Side-chain swaps in an antibody Fv against cyp18

The target was the bacterial peptidyl-prolyl cis-trans isomerase cyp18: MSTVELNTSAGRIVLELNDAEAPKTVENFLAYVRSGHYDGTIFHRVISDFMIQGGGFTPDMQQKSTLAPIQNEADNGLRNDNYTVAMARTNDPHSATAQFFINVKDNAFLNHTSKTPNGWGYAVFGRVTEGQDVVDAIKGVKTGSSRGHQDVPVQPVVIESAKILG

The starting Fv, with heavy (HC) and light (LC) chains each numbered sequentially, was: VH: QVQLQQSGPRLVRPSQTLSLTCAISGDSSSISSHAWSWIRQSPSRGLEWLGRTLYSSEWYNDYAVSVKSRITVNPDTSRNQFTLQLNSVTPEDTALYYCARLGDPFFDPDKQYWGQGTLVTVSS VL: QSALTQPASVSGSPGQSITISCTGTSSDIGRFDVVTWYQQHPDKAPKVLLYYVNRRPSGVSSRFSGSKSGNTASLTISGLQAEDQADYHCSSFSVEEPLVFGGGTKLTVL

Predicted complex (target, then binder):
């Protein structure tokens, strides 16, 4: 089991990753962690009764370049339960790159139901094992619009560093 | 600024095929980077989503149950457009037809771009 | 038949609050928290008014609010104004289709 620490401006979050169930997703996430990609990125989309999303933008809302997209592993049987971490993507089910979200509610509607664009769902690849209180603080911050994006924290919530612990 | 410009005949006879085109301009991203929908509106039925095309390793189509047997939505990457074909039309297919680029329903539901609408009458 | 049920019309006087309901099933509104409301003025395409049940895009007045309970979503317009006279549509994701709409509600401001 790989473990990643996110040191954020709101506090420390520790993720335990599902290497066995989501091997391509975990490998991709760890590649971004090792390269320092997440350092200085923000949680740029925060919706208090849904999820907190980050890893793609700097505080000035510039999108960082990414590696190639990965195959969606949402058919792995893991569920989008509260405090799980999953990959963000576009309408293309196989378009995930760097952006991830942490569920702040049980979001069963995001779970895989079929291998179609409508049913692919969102690939869970880990869970928060420390810092659930930090996640709860982040979900409650004030948000507004910024540079054409909605639900952006007014005060940036910055991932100051991301590190592999084990 | 993405713009969707619709074209096609405004009168179609019963039993024929309704064909509409939606031309895409003002966006440098590839047509394969988005999902492209047709939606129609009538006084009796309100808005109805008819179907979409989107790219995921290959082009996929999702069609509304009510028209699934008669509809085709095709991308045309070389002309930067997509089309609607609705076969075997009846007067109940008379409606204002819209094309639209709709964002991911869970992560971009606010990102929507609609064409100007084309009123199509099905009548002999 | 629209997948979601809205009242055909609703009316109110300036300054009043009104509510428009949108009722679906456990396969759409009851399952997914992705209700979108649209405002449509005559001869115009619909515009997104609310998304995720109750979120306002930039530029939409705080007089517009949304809620959901069970299979029913509601749009509330407080402090009704003449320019609010329009058609209002709701939509949701469903297990069968990525987008299903209500039948629409005509709001008249008296």
């Amino acid at each position: 089991m790989s473990t990643v620490e996110l040191n954020t401006s709101a506090g420390r979050i520790v993720l335990e990753l599902n290497d066995a169930e989501a091997p391509k997703t975990v490998e991709n996430f760890l590649a971004y962690v090792r390269s320092g990609h997440y350092d200085g990125t923000i949680f740029h989309r925060v919706i208090s009764d849904f999820m907190i999303q980050g890893g793609g933008f700097t505080p000035d809302m510039q999108q960082k370049s990414t590696l190639a997209p990965i195959q969606n592993e949402a058919d792995n049987g893991l569920r989008n339960d509260n405090y799980t971490v999953a990959m963000a993507r576009t309408n293309d089910p196989h378009s995930a790159t760097a952006q991830f979200f942490i569920n702040v509610k049980d979001n069963a509607f995001l779970n895989h139901t079929s291998k179609t664009p409508n049913g692919w769902g969102y690939a869970v690849f880990g869970r928060v094992t420390e810092g659930q209180d930090v996640v709860d603080a982040i979900k409650g911050v004030k948000t507004g619009s910024s540079r054409g994006h909605q639900d952006v924290p007014v005060q940036p919530v910055v991932i100051e560093s991301a590190k592999i612990l084990g | 600024q993405v713009q969707l410009q619709q074209s096609g005949p405004r009168l179609v006879r019963p039993s024929q095929t309704l064909s509409l085109t939606c031309a895409i301009s003002g966006d440098s991203s590839s047509i394969s980077s988005h999902a492209w929908s047709w939606i129609r509106q009538s006084p009796s039925r309100g808005l109805e989503w008819l179907g979409r095309t989107l790219y995921s390793s290959e082009w996929y189509n999702d069609y509304a149950v009510s028209v699934k047997s008669r509809i085709t939505v095709n991308p045309d990457t070389s002309r930067n457009q997509f089309t609607l074909q609705l076969n075997s039309v009846t007067p109940e297919d008379t409606a204002l037809y819209y094309c639209a680029r709709l964002g991911d329903p869970f992560f971009d539901p606010d990102k929507q771009y609609w064409g100007q609408g084309t009123l199509v009458t099905v009548s002999s | 038949q629209s997948a979601l049920t809205q009242p055909a019309s609703v009316s109110g006087s300036p300054g009043q609050s009104i509510t428009i309901s949108c009722t679906g099933t456990s396969s759409d509104i009851g399952r997914f928290d992705v209700v979108t409301w649209y405002q449509q003025h005559p001869d115009k395409a619909p515009k997104v008014l609310l998304y995720y049940v109750n979120r306002r895009p930039s530029g939409v007045s705080s007089r517009f609010s949304g809620s959901k309970s069970g299979n029913t979503a509601s749009l509330t317009i407080s402090g009704l104004q003449a320019e609010d006279q329009a058609d209002y549509h709701c939509s949701s994701f469903s297990v069968e289709e990525p987008l299903v709409f209500g039948g629409g509600t005509k709001l008249t401001v008296l």

All structures and binding effects described here were predicted by computation, and none was measured.

1. The first candidate made the swaps HC S56R + LC Y52T in the starting Fv, the initial template. HC Ser56 had hydrogen-bonded to target Asp92, and LC Tyr52 had rested against target Ile47 and Phe50. Predicted affinity fell steeply. No reliable pose emerged, so the damage could not be traced to either swap.

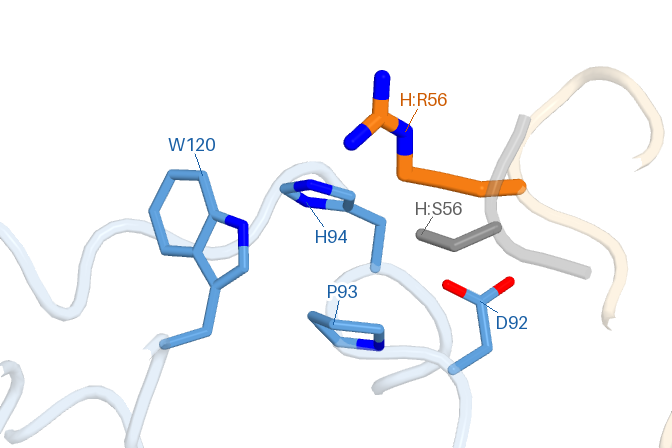
HC S56R is shown with the old side chain gray, the new one orange, and target Asp92, Pro93, His94 and Trp120 blue. Throughout, dashed lines are the polar contacts of just the one model drawn; a bond that most other predictions lack is treated as absent in the text.

2. LC Y51K replaced a framework tyrosine that lay against target Gln150 and hydrogen-bonded to Asp151. Predicted affinity held level, and the template stayed. The lysine formed a salt bridge with Asp151, perhaps offsetting the lost packing and a lost bridge between HC Asp110 and target Arg45.

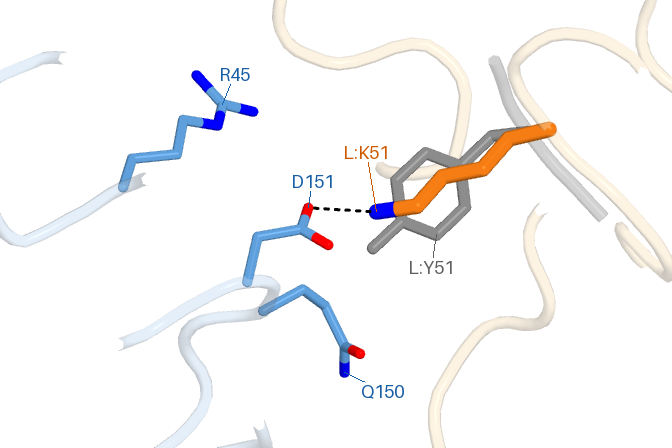
LC Y51K is shown with target Arg45, Gln150 and Asp151.

3. LC R55T shortened a CDR-L2 arginine that leaned on target Ile47. The result was a predicted loss, and the swap was dropped. Threonine only grazed target Ile47 and Asp151, suggesting that this position needed a longer reach.

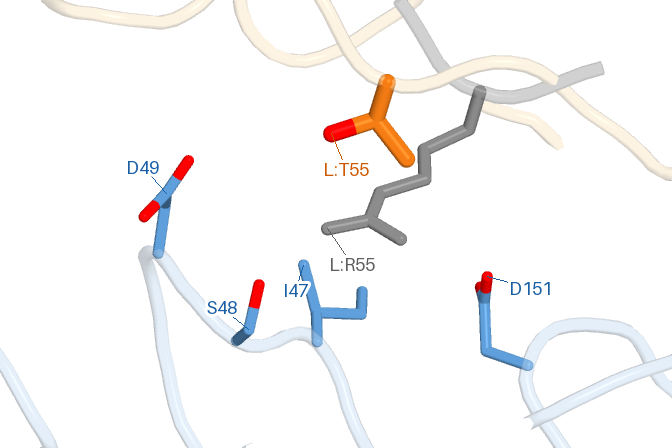
LC R55T is shown with target Ile47, Ser48, Asp49 and Asp151.

4. HC F107W + LC Y52D changed two aromatics. HC Phe107, in CDR-H3, had sat among target Phe50, Met51, Gln53, Phe101 and Tyr122, while LC Tyr52 covered target Ile47 and Phe50. A large predicted loss ruled the pair out. The tryptophan lay instead against target Ala88, Arg89, Thr90 and Gln99, and the aspartate scarcely reached target Arg45. The indole may have been too bulky for the original pocket, and a carboxylate is a poor cover for nonpolar surface, but these effects were not separated.

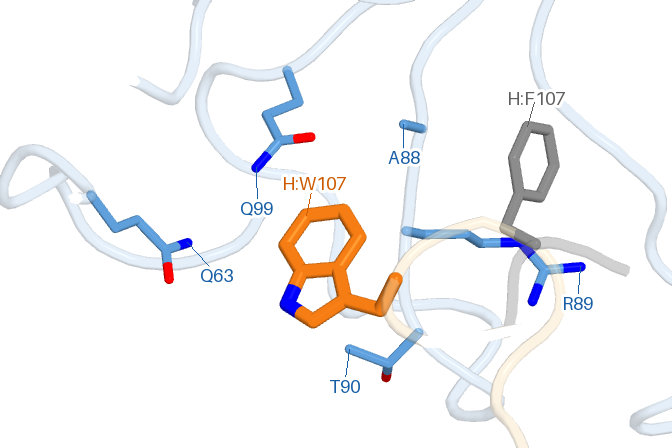
HC F107W is shown with target Gln63, Ala88, Arg89, Thr90 and Gln99, the old binder laid onto the new pose.

5. HC R52K + HC Y55D altered CDR-H2, where the arginine had brushed target Asn91, Pro117 and Asn118, and the tyrosine target Asp92. Predicted affinity fell, and neither was kept. Neither new residue held a lasting contact, and backbone hydrogen bonds from HC Leu102 and LC Ser94 disappeared, although HC Asp104 gained interactions. The original residues may have helped position neighbouring loops.

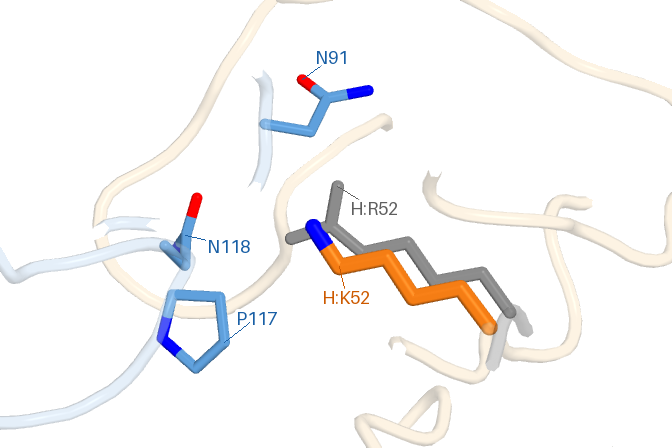
HC R52K is shown with target Asn91, Pro117 and Asn118.

6. HC Y55F + LC R56F changed residues that merely skimmed target Asp92 and Gln150, respectively. The prediction was essentially unchanged, and the template stood. Both phenylalanines remained just as peripheral, so the rings probably found little surface to bury.

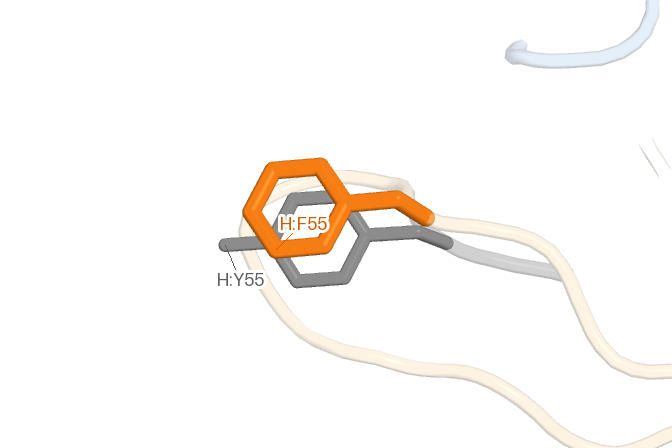
HC Y55F is shown with no target residue close enough to draw.

7. HC A35S + HC L54F replaced a CDR-H1 alanine against target Asn91 and a CDR-H2 leucine against target Pro117. Predicted affinity fell sharply, and both were discarded. These contacts survived, and the new ring also reached target Asp92, but HC Phe107 lost its packing with target Phe50. Extra bulk may have shifted the Fv, though the local contacts did not explain so large a drop.

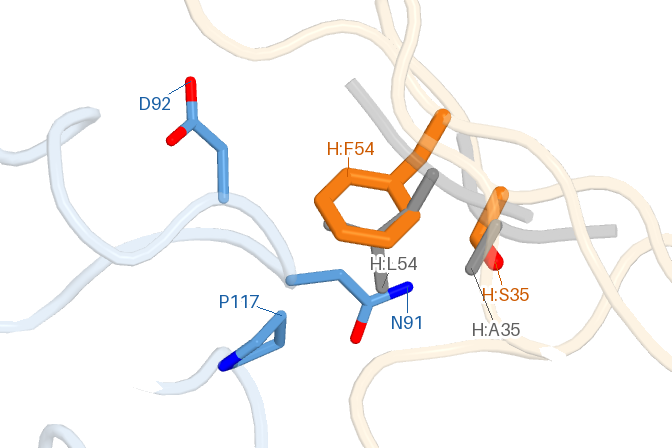
HC A35S + HC L54F is shown with target Asn91, Asp92 and Pro117.

8. HC L102N changed a CDR-H3 residue whose backbone hydrogen-bonded to target Asn91. There was no clear predicted gain or loss, so leucine stayed. The bond persisted, as one might expect of a main-chain interaction, although LC Ser94 and LC Pro98 loosened their hold on target Asn118.

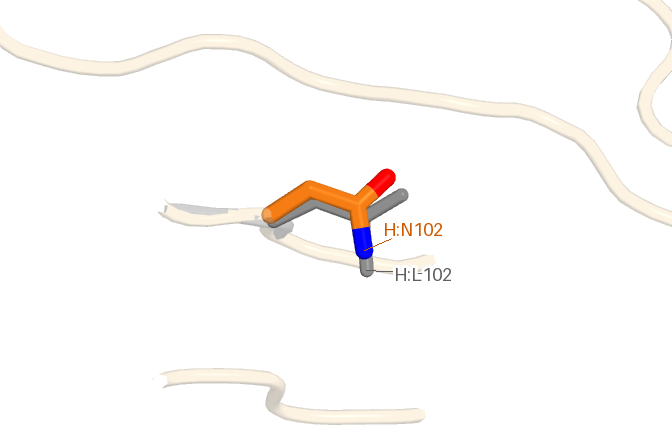
HC L102N is shown with no target residue near enough to include.

9. LC P57L + LC V95F changed a CDR-L2 proline and a CDR-L3 valine that lightly touched target Gln150 and Asn118, respectively. Predicted affinity rose, and this candidate became the template. The leucine settled against Gln150, while the phenylalanine only brushed target Thr113 and Asn118. Among other rearrangements, HC Arg52 gained a hydrogen bond to target Asn118 and LC Tyr52 to target Arg45, while HC Ser56 lost its bond. Larger nonpolar side chains may have improved the fit at the edges, but neither swap was tested alone.

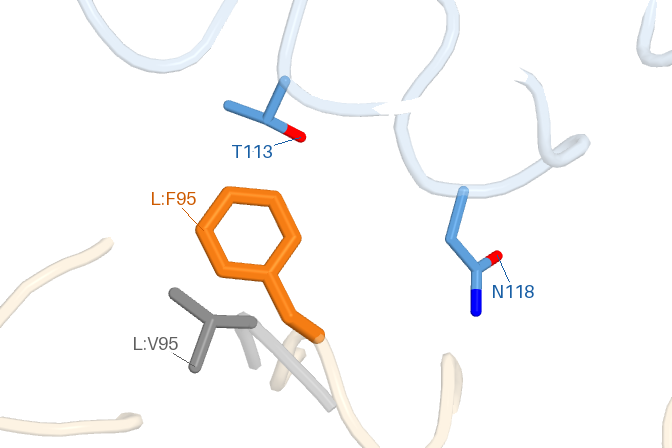
LC V95F is shown with target Thr113 and Asn118.

10. HC Y60F + LC Y52M replaced one tyrosine lying on target Pro117 and another engaging target Arg45, Ile47 and Phe50. Predicted affinity hardly moved, and the template was retained. HC Phe60 made no stable contact and LC Met52 kept only Phe50, while some earlier HC contacts returned. Methionine plausibly preserved nonpolar cover that threonine and aspartate could not, although all three came with other swaps.

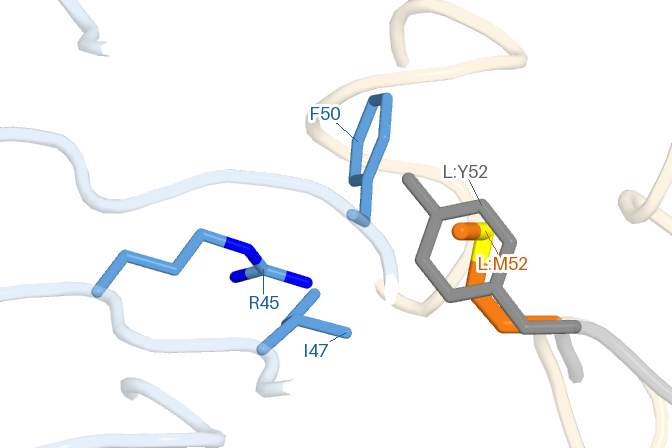
LC Y52M is shown with target Arg45, Ile47 and Phe50.

11. LC Y51H + LC L57V changed residues that both pressed against target Gln150, the tyrosine also bonding to target Asp151. The pair gave a predicted loss and was set aside. Histidine had no persistent contact, and valine barely reached Gln150. Both were probably too short, whereas the tolerated LC Lys51 had still reached Asp151.

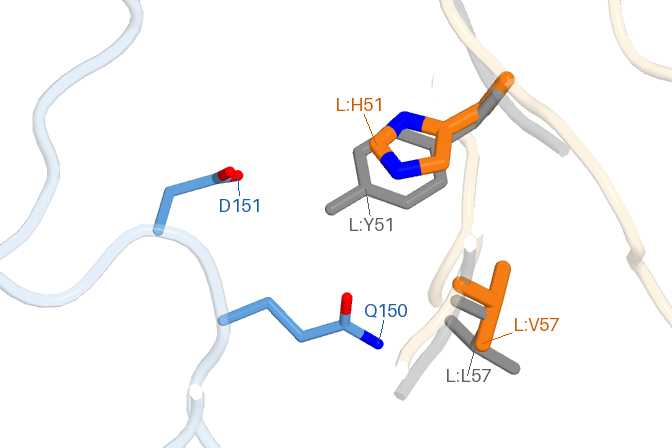
LC Y51H + LC L57V is shown with target Gln150 and Asp151.

12. HC S56T + LC R56D altered a serine now only grazing target Asp92, Pro93 and His94, and an arginine at the fringe of target Gln150. The predicted effect was neutral, and neither was adopted. Threonine fitted against Asp92 and Pro93, while aspartate stayed marginal. Loss of a salt bridge between LC Arg55 and target Asp49 may have cancelled the added packing.

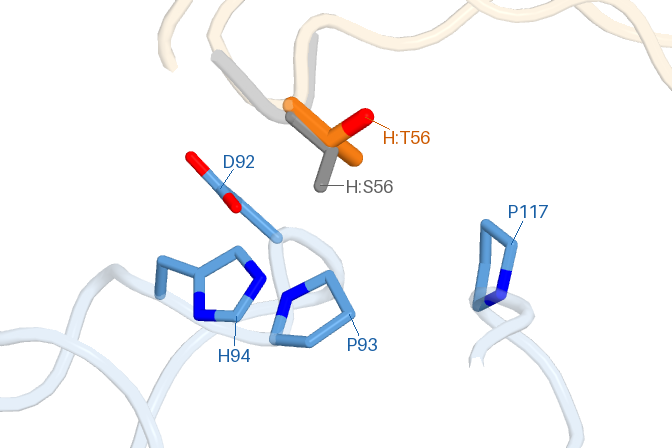
HC S56T is shown with target Asp92, Pro93, His94 and Pro117.

13. HC F106Y + LC E97H changed a CDR-H3 ring lying on target Phe109 and Leu110, and a CDR-L3 glutamate without a regular partner. Predicted affinity stayed about the same, as the template did. Tyrosine kept the packing and added target Tyr122, while histidine just reached target Asn118. HC Phe107 lost contact with Leu110, so packing seemed mostly redistributed.

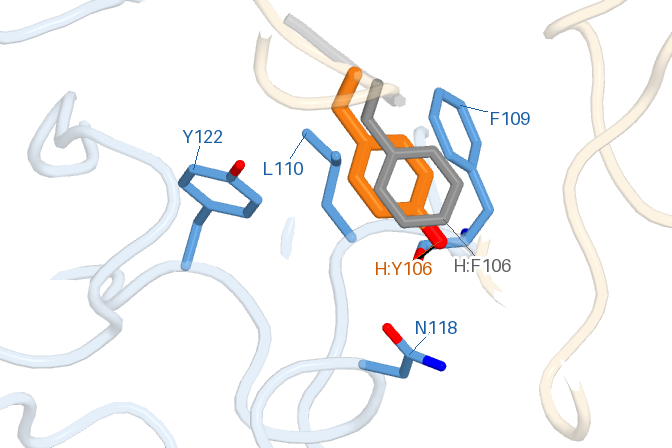
HC F106Y is shown with target Phe109, Leu110, Asn118 and Tyr122.

14. HC S33D put a charge in CDR-H1, where serine had skimmed target Thr90. With no real change in predicted affinity, it was not carried forward. Aspartate touched Thr90 just as faintly and presumably remained mostly in solvent.

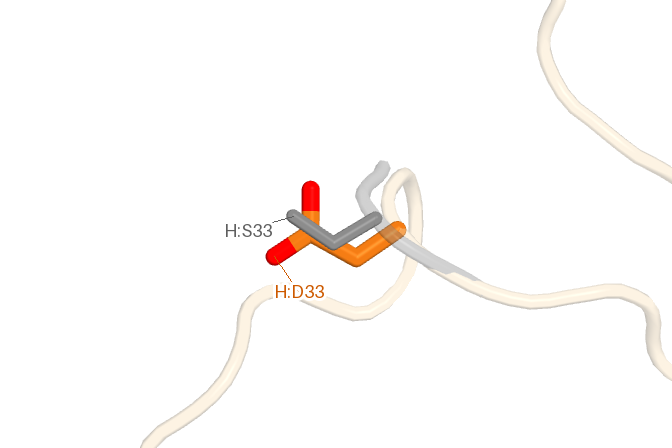
HC S33D is shown with no target residue within drawing range.

15. HC D110E + LC D33N changed two aspartates. The first, in CDR-H3, by now only brushed target Arg45 and Gln150; the second, in CDR-L1, formed a salt bridge with target Lys105. A predicted gain made this the new template. HC Glu110 bridged to Arg45 and lay against Gln150, and HC Asp108 also paired with Arg45. LC Asn33 exchanged the lysine bridge for packing on target Phe109. Glutamate's extra methylene probably improved its reach, though either swap could have supplied the gain.

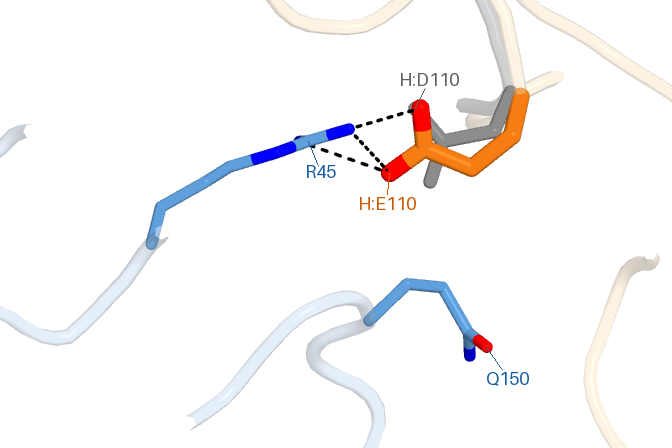
HC D110E is shown with target Arg45 and Gln150.

16. HC Y60F + LC S94G changed the tyrosine on target Pro117 and a CDR-L3 serine lightly touching target Asn118. Predicted affinity fell, leaving the template in place. The ring still met Pro117, but glycine lost steady contact, and HC Glu110 gave up its Gln150 packing and sat near the like-charged target Asp151. Since HC Y60F had appeared in a neutral pair, added flexibility from glycine was the likelier cause, though unproven.

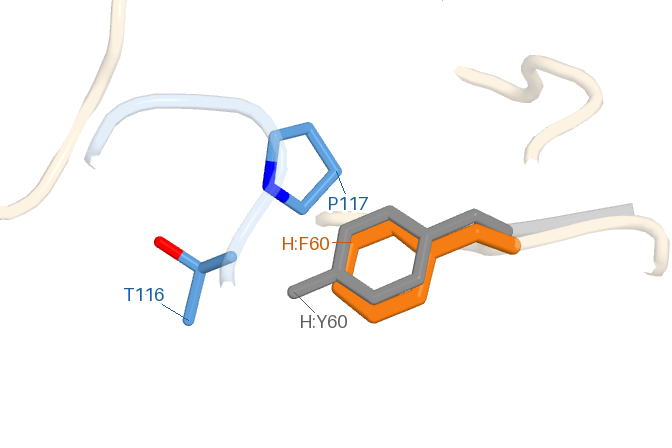
HC Y60F is shown with target Thr116 and Pro117.

17. HC F106R replaced the CDR-H3 ring on target Phe109 and Leu110. Predicted affinity rose, and the swap was kept. Arginine still lay along Phe109 and hydrogen-bonded to the backbone of target Phe109 and Asn118, while HC Phe107 gained packing with target Gln53 and Ala88. An aliphatic stem ending in hydrogen-bond donors apparently suited this site better than either ring, despite the nearby positive charge of target Arg89.

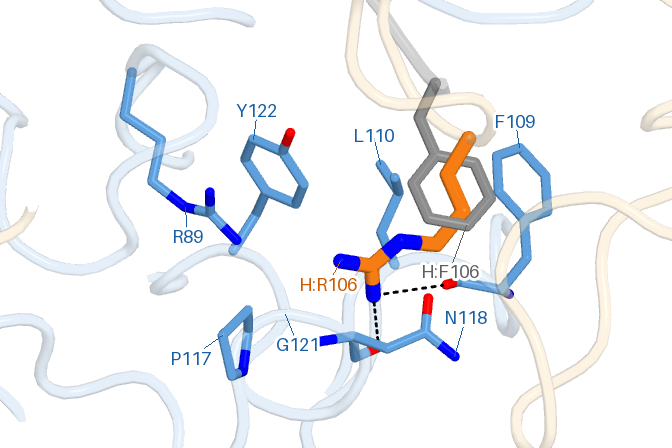
HC F106R is shown with target Arg89, Phe109, Leu110, Asn118 and Tyr122 among its neighbours.

The best design carried HC F106R + HC D110E + LC D33N + LC P57L + LC V95F, for a large predicted gain over the start and a confidently modelled interface: VH: QVQLQQSGPRLVRPSQTLSLTCAISGDSSSISSHAWSWIRQSPSRGLEWLGRTLYSSEWYNDYAVSVKSRITVNPDTSRNQFTLQLNSVTPEDTALYYCARLGDPRFDPEKQYWGQGTLVTVSS VL: QSALTQPASVSGSPGQSITISCTGTSSDIGRFNVVTWYQQHPDKAPKVLLYYVNRRLSGVSSRFSGSKSGNTASLTISGLQAEDQADYHCSSFSFEEPLVFGGGTKLTVL

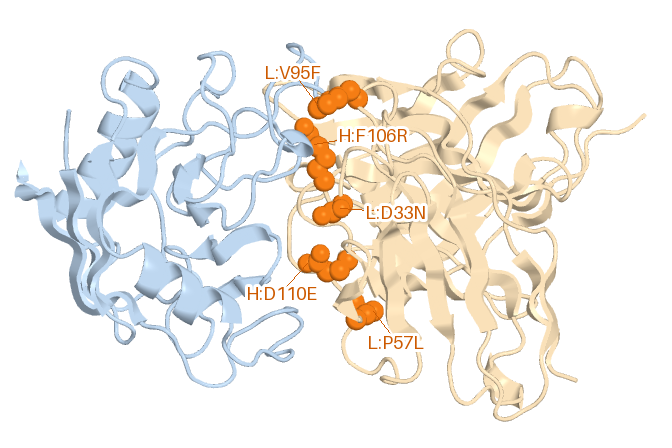
The final complex is shown with the target pale blue, the binder pale orange and the changed side chains as orange spheres.

The predictions favored an interface centred on CDR-H3. They preferred phenylalanine at HC 107, in the pocket lined by target Phe50, Met51, Phe101 and Tyr122, and arginine at HC 106, reaching the target backbone at Phe109 and Asn118. Acids at HC 108 and HC 110 paired with target Arg45. Around this core, the favored residues were a sizeable hydrophobe at LC 52, a long arginine at LC 55, and a side chain at LC 51 able to reach target Asp151. LC Leu57 on target Gln150 and LC Phe95 on target Phe109 and Thr113 were favored as a pair, as were HC Glu110 and LC Asn33.

The predictions argued against shortening LC Arg55. On the weaker evidence of paired swaps, they also disfavored extra bulk at HC 107 or HC 54, arginine at HC 56, small polar residues at LC 52, shorter side chains facing target Gln150 and Asp151, and glycine at LC 94.